A binder for this site had to cover a partly nonpolar helix surface and a neighboring loop while accommodating the lysines and glutamates around them. The target was a type II toxin-antitoxin system antitoxin SocA domain-containing protein from Sphaerochaeta, possibly just one domain of it.

Target sequence: MAYIQEKLENGIAYISIIHSTINKKPASQEQISAYLALIDFAEIKESGHSVFQLDYVALENGPVPALLYDNKETNLVRQPFKETVVLKRTEEQQIIFEPVGEPDLSYFSEHEIQLIEATVEHYASKVRNVKQLCEATHQEIPAWKQAWDARVGKAVVCKA

Starting minibinder, 92 residues: MKRFRVKFVYEEDDKRYEAEGIVEEKSEWSNLATLAGEATNVETGEKLPVRVFAIANKDEDGEVVSYNAVAIIKIDDDRSLLALDAEVEEIN

The predicted pose of the binder on its target:
């Protein structure tokens, strides 16, 4: 199953803007990963289809998009797409996603836009750190728990 | 079309600058207001294209009491910077 690159890139940019506006900090890669999972699995629960069509790896701290887990910074982070997001490393070696331009939301339906906004606004306003956001993925994503409990190694794929 | 005064601080080459300007609302279909306009570096007079994203904080009567806002500042054709704590004020 292949994701649509432009949809993902503009979705991450919008997520980054919402998070930064509420938190007054750029989102970390861990926070972006959690938001993508919360959005995709919430939509799967409602309609049976995901927004971003990503595969996820079930890790101890929650699901992480496989492309971020396997590629680290290669395809998405190494070439800031277009003019919307730049990835930076902090002094603590954390990867942050800085919005630098307006995303093209034409890749999303009104429903998908509302879901993204509701998800990111809810967690960015009520959960102040990465650990609490990771706990939310444990509670809200049964597919993560099923994959994590069935693991025979370090990582198991959760299909979205 | 709503207009806002924006003020922010940004850093370039380890120096902090203050900038201010006027931005206008562009979007009406989102929880997040998207504003566009131009700010001026108060020390140098440099004009900077800016995008501002804002969420209104409202009281129990639905009146806006503050905004959370960020500004994205175009420094040159190849670079933009993020100001994380922009102040915005609606202009009548």

Every structure and effect on binding described here came from computation, not from experiment.

In the starting model, binder strands 4 and 5 lay against the target helix carrying I17, S20, T21 and I22, and against the target stretch from E98 to E102. Binder loops reached the target's E117, E121 and K24. Each mutant was made from the baseline, the best design up to that point, and its mutations were carried forward only if predicted binding improved.

The double mutant N31G and R51K was predicted to impair binding. Binder N31, in a loop, had hydrogen-bonded to target E121, while R51 on strand 4 had formed a salt bridge with target E102. Glycine removed the amide, and lysine kept the charge with less reach. Either could have mattered, but the mutant could not be placed reliably on the target.

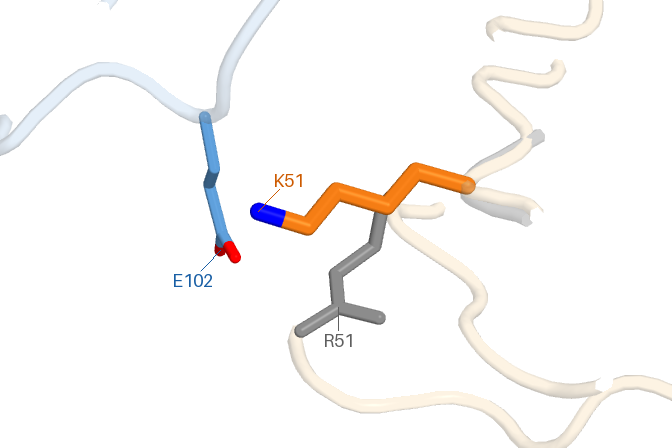
R51K is shown beside target E102, with the old side chain gray, the new one orange and target residues blue, as in all close-ups. Each close-up shows one of several predicted models, with close polar atoms joined by dashes; the text goes by what most predictions agree on, which may be fewer bonds.

Together, L82E and L84K were predicted to impair binding severely. Binder L82 on strand 5 had rested against target E98 and P99, and the loop residue L84 against target K24, K25 and P26. No dependable complex emerged. Each mutation put a charge beside like charges, so repulsion may have compounded the loss of nonpolar contact.

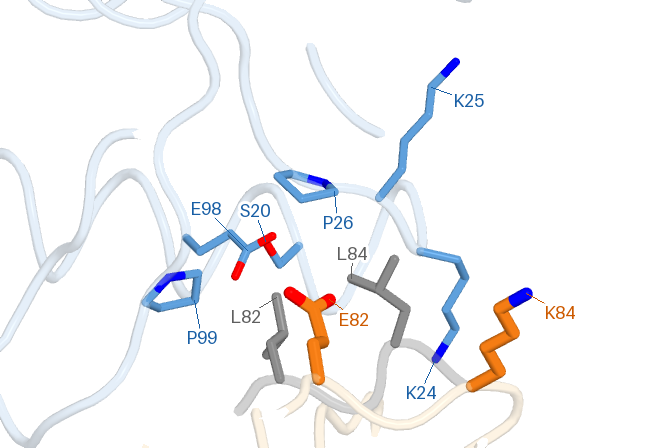
L82E and L84K are shown with target S20, K24, K25, P26, E98 and P99.

Combining S30N, N68K and D85E impaired predicted binding. Binder N30 kept the serine's hydrogen bond to target E117 but not to Y14. On strand 5, K68 only grazed the helix, whereas asparagine had bonded to the backbone of target I22. Binder E85 lost the salt bridge to target K24 despite its unchanged charge. Contacts shifted elsewhere too, including loss of the binder's R51 salt bridge, so no single cause stood out.

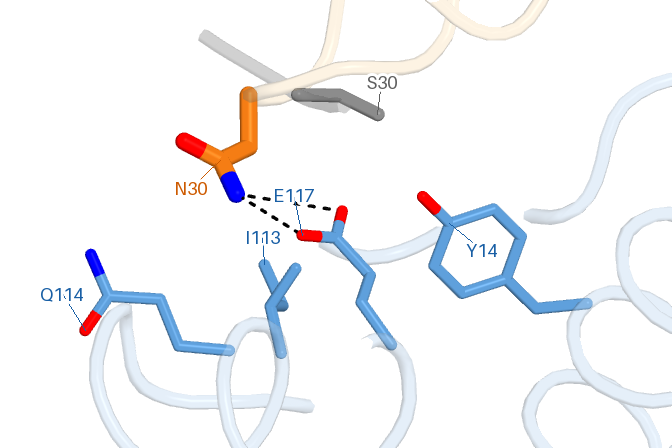
S30N appears with target Y14, I113, Q114 and E117.

I72Y left predicted binding about the same and was not kept. On binder strand 5, isoleucine had spanned target P99, V100 and G101; the larger tyrosine met only V100, and the binder shifted. Binder S27 and W29 gained hydrogen bonds to target E102 and the P103 backbone, perhaps offsetting contacts lost by binder residues 30 to 32.

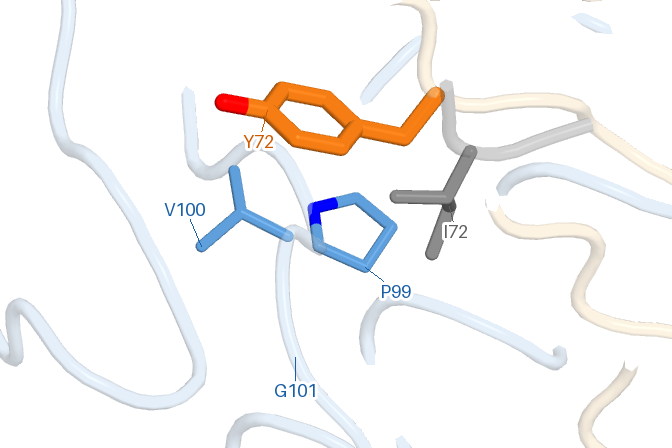
I72Y is drawn against target P99, V100 and G101.

A mutant carrying A69G and L82F was predicted to impair binding greatly. Binder A69 had only brushed target T21, while L82 had lain against target E98 and P99. Glycine may have loosened strand 5, or the ring may have fitted poorly, but the model was too uncertain to tell.

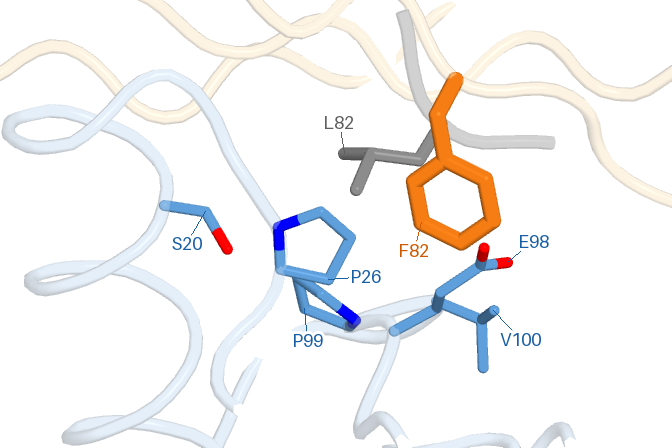
L82F is shown among target S20, P26, E98, P99 and V100.

A54V with L82Y likewise impaired predicted binding severely. Binder A54 on strand 4 had scarcely met target T21, and tyrosine replaced the leucine facing target E98 and P99. Both mutations added bulk, but without a trustworthy placement, crowding remained a guess.

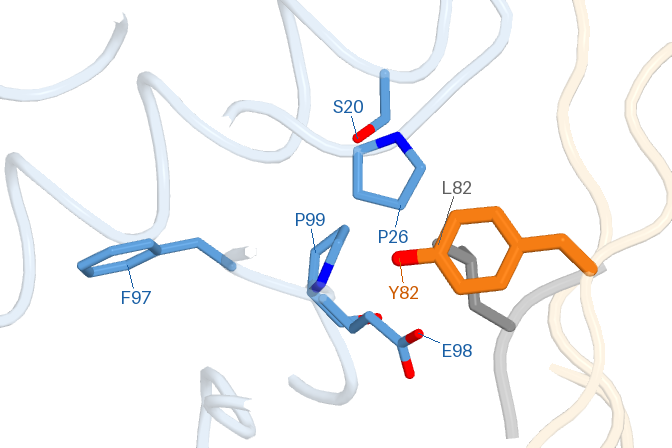
L82Y appears with target S20, P26, F97, E98 and P99.

L32P was predicted to improve binding and became the baseline. In this binder loop, leucine had touched target T21, whereas proline settled against target Y14 and I18. Binder K26 gained a salt bridge to target E102, although binder S30 lost its hydrogen bonds. Proline restricts the backbone and offers a compact nonpolar ring, which may have seated the loop better against the helix.

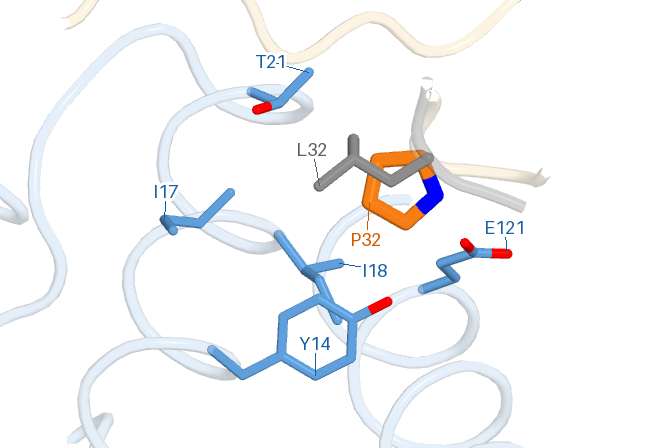
L32P is shown beside target Y14, I17, I18, T21 and E121.

Adding N68H and A69V sharply impaired predicted binding. Binder N68 had hydrogen-bonded to the backbone of target T21 and I22, with its neighbor A69 hardly involved. Such bonds demand precise geometry, which histidine may not have reproduced, though the mutant gave no reliable complex and valine could also have contributed.

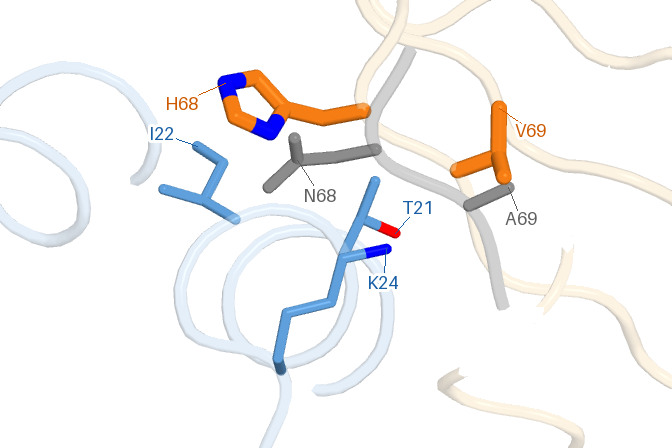
N68H and A69V are drawn with target T21, I22 and K24.

The pair F53P and S80D was predicted to impair binding. Binder F53 had contacted target I17 and E102, and binder S80 had touched target V100. The mutant docked differently, with these positions meeting target L67 and V157, respectively. Proline lacks the backbone NH used in strand pairing and may have distorted strand 4, while aspartate brought charge to a formerly nonpolar contact.

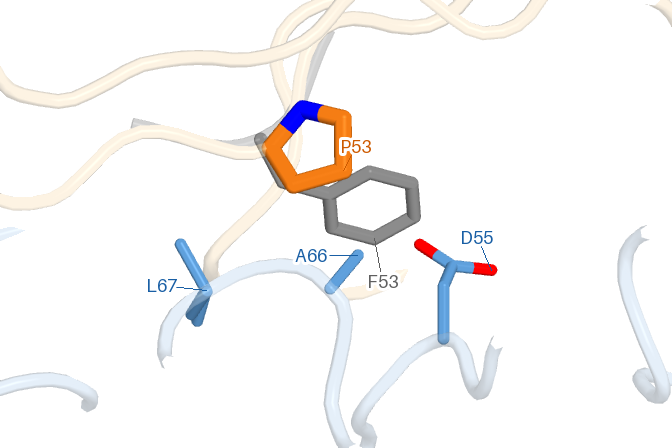
F53P is shown near target D55, A66 and L67, with the old binder laid onto the new pose.

On its own, L84M impaired predicted binding. Methionine retained contact with target K25 and P26 but traded K24 for S20, and binder I72 lost contact with target P99. The branched leucine apparently suited this target loop better than a flexible chain of similar size.

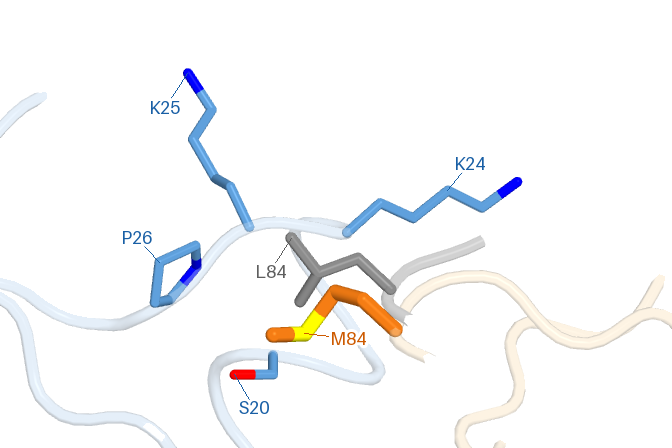
L84M appears beside target S20, K24, K25 and P26.

The triple mutant I55F, L82F and D85E was predicted to impair binding. Both rings kept the old contacts and added to them, binder F55 reaching target E121 and binder F82 reaching target S20. Phenylalanine could therefore be accommodated at position 82. However, target K24 lost its salt bridge with binder residue 85 and its contact with binder L84, which may have outweighed the extra packing.

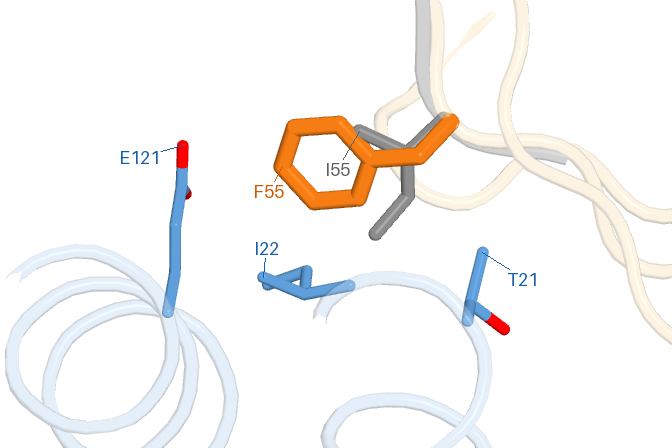
I55F is drawn with target T21, I22 and E121.

E12D together with S30N improved predicted binding, and both entered the baseline. Binder residue 12, on strand 1, had no persistent target contact in either form. Binder N30 lightly touched target Y14, L105 and E117, where serine had held no steady contact, while binder L82 lost touch with target E98. These small changes did not explain the gain, and neither mutation was tested alone.

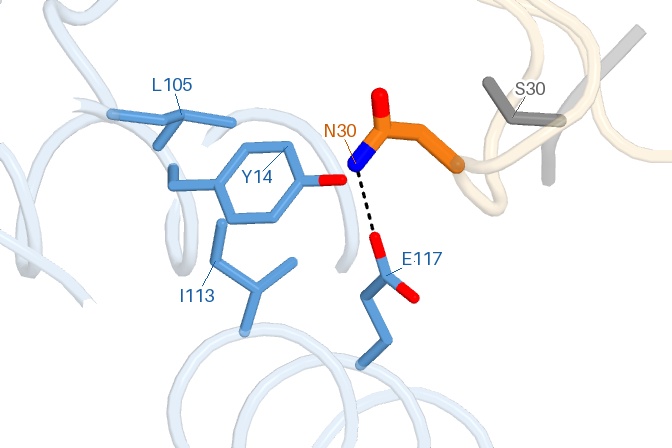
S30N is shown near target Y14, L105, I113 and E117.

With T34V, A54P and D85E, predicted binding was heavily impaired. Binder T34 and A54 had only skimmed target E102 and T21, respectively, but binder D85 had paired with target K24. No credible complex was obtained. Proline within strand 4 and a lengthened acidic side chain were both plausible causes.

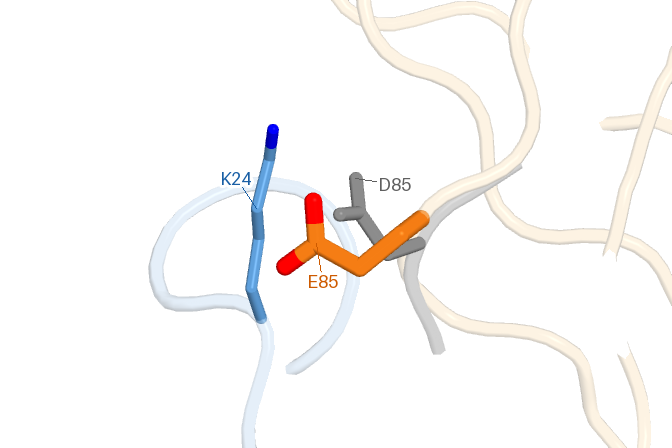
D85E appears beside target K24, with the mutant laid onto the earlier design's pose.

I72N, S80V and L82W in combination were predicted to impair binding severely. The original binder residues had jointly covered target P99, V100 and G101. Making one polar while enlarging the others may have spoiled that fit, although the mutant's position was too uncertain to show how.

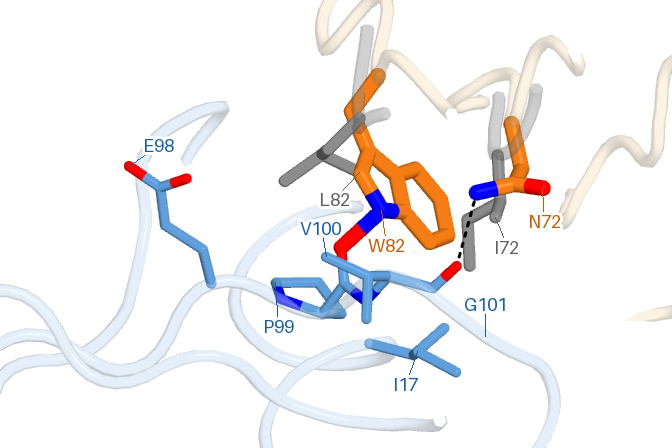
I72N and L82W are shown with target I17, E98, P99, V100 and G101.

The mutations F8L, F53Y and V70I were predicted to improve binding, and all were carried forward. Binder residue 8 had no steady target contact, and binder Y53 stayed on target I17 while releasing E102. On strand 5, I70 kept target S20 and T21 and, with its extra carbon, reached I17. Target K24 lost its salt bridge to binder D85 but gained backbone hydrogen bonds with binder A69 and L84, and binder L82 regained target E98. Fuller packing on the helix was a reasonable explanation, though no mutation was isolated.

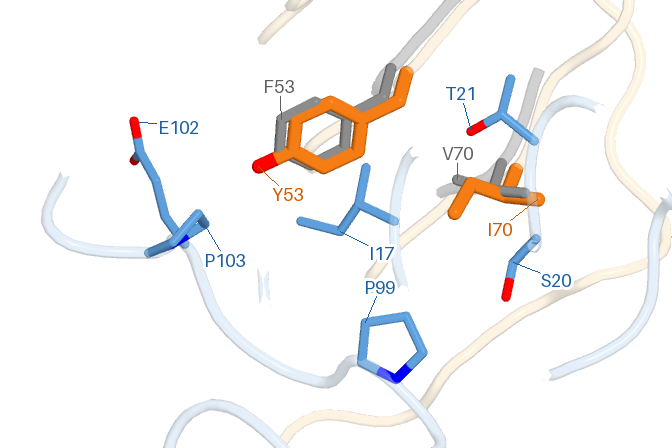
V70I and F53Y are drawn with target I17, S20, T21, P99, E102 and P103.

The single mutation I72F greatly impaired predicted binding. The ring kept target P99, V100 and G101 and added I17. Yet despite some gains elsewhere, binder I70 lost target T21, binder L82 lost target P99, and binder L84 lost its backbone bond to target K24. The ring seemed to disturb surrounding contacts, as tyrosine had on an earlier baseline, where new bonds may have compensated.

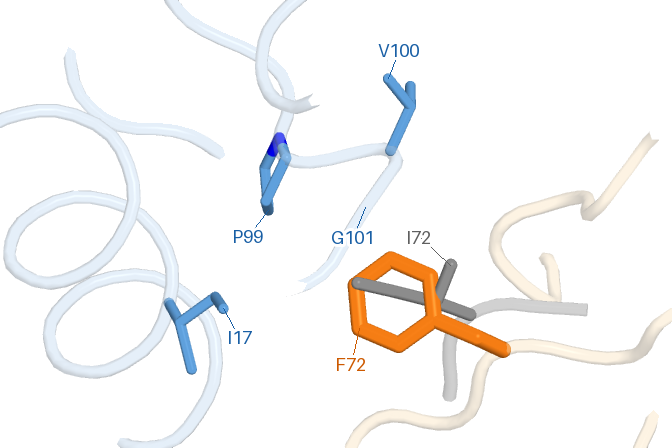
I72F is shown against target I17, P99, V100 and G101.

Introducing N31H, A69D and I70Q was predicted to impair binding severely. These binder positions had supplied, respectively, a hydrogen bond to target E121, a backbone bond to target K24, and packing against target I17, S20 and T21. The mutant had no reliable placement. Polar groups may have been costly to bury along this part of strand 5, and aspartate also tends to be a poor strand former.

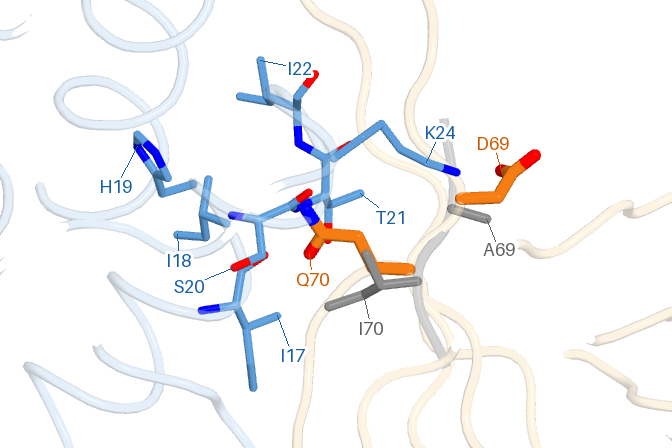
I70Q and A69D appear with target I17 through I22 and K24, with the mutant laid onto the earlier design's pose.

N31L made little difference to predicted binding, so the baseline stood. Leucine replaced the hydrogen bond to target E121 with packing against it and gained a backbone hydrogen bond to target Y14. The exchange suggested that an amide was not essential at this binder position.

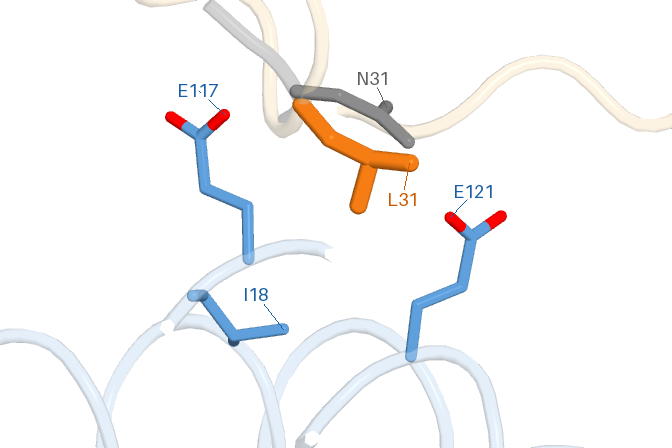
N31L is shown beside target I18, E117 and E121.

The best design carried F8L, E12D, S30N, L32P, F53Y and V70I, which together were predicted to improve binding greatly over the start, with a confidently modelled interface.

Final sequence: MKRFRVKLVYEDDDKRYEAEGIVEEKSEWNNPATLAGEATNVETGEKLPVRVYAIANKDEDGEVVSYNAIAIIKIDDDRSLLALDAEVEEIN

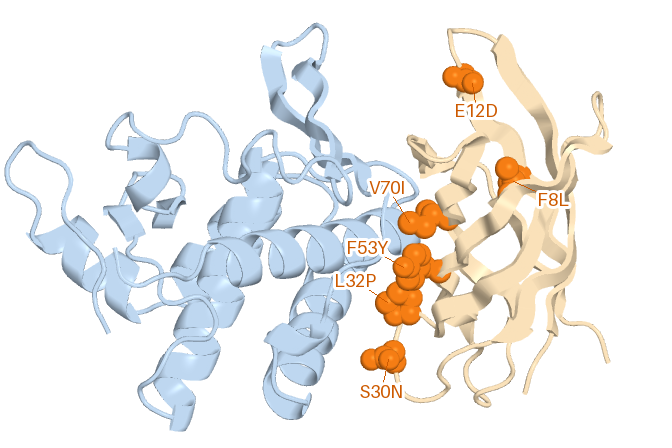
The whole final complex is shown with the target pale blue, the binder pale orange and side chains that differ from the start as orange spheres.

For this target, the predictions favored a closely fitted, largely nonpolar sheet face. Binder Y53, I55 and I70 covered the target helix at I17, S20, T21 and I22. Binder I72, the small S80 and L82 covered target E98 to G101, and binder L84 lay along target K24 to P26. Branched aliphatic side chains suited most of these positions, while proline suited binder loop position 32, against target I18.

Around that face, the favored design placed short amides and a long cation: binder N68 bonded to the backbone of target T21 and I22, binder N30 and N31 to target E117 and E121, and binder R51 to target E102. Position 31 also accepted leucine. Target K24 was held by backbone hydrogen bonds with binder A69, L84 and A86.

The predictions argued most directly against phenylalanine at binder position 72 and methionine at 84. With less certainty, because the mutations came in groups, they also disfavored proline in strand 4, replacing N68 or A69, lengthening D85, aromatic rings at 82, and polar or charged side chains at 70, 72, 82 and 84.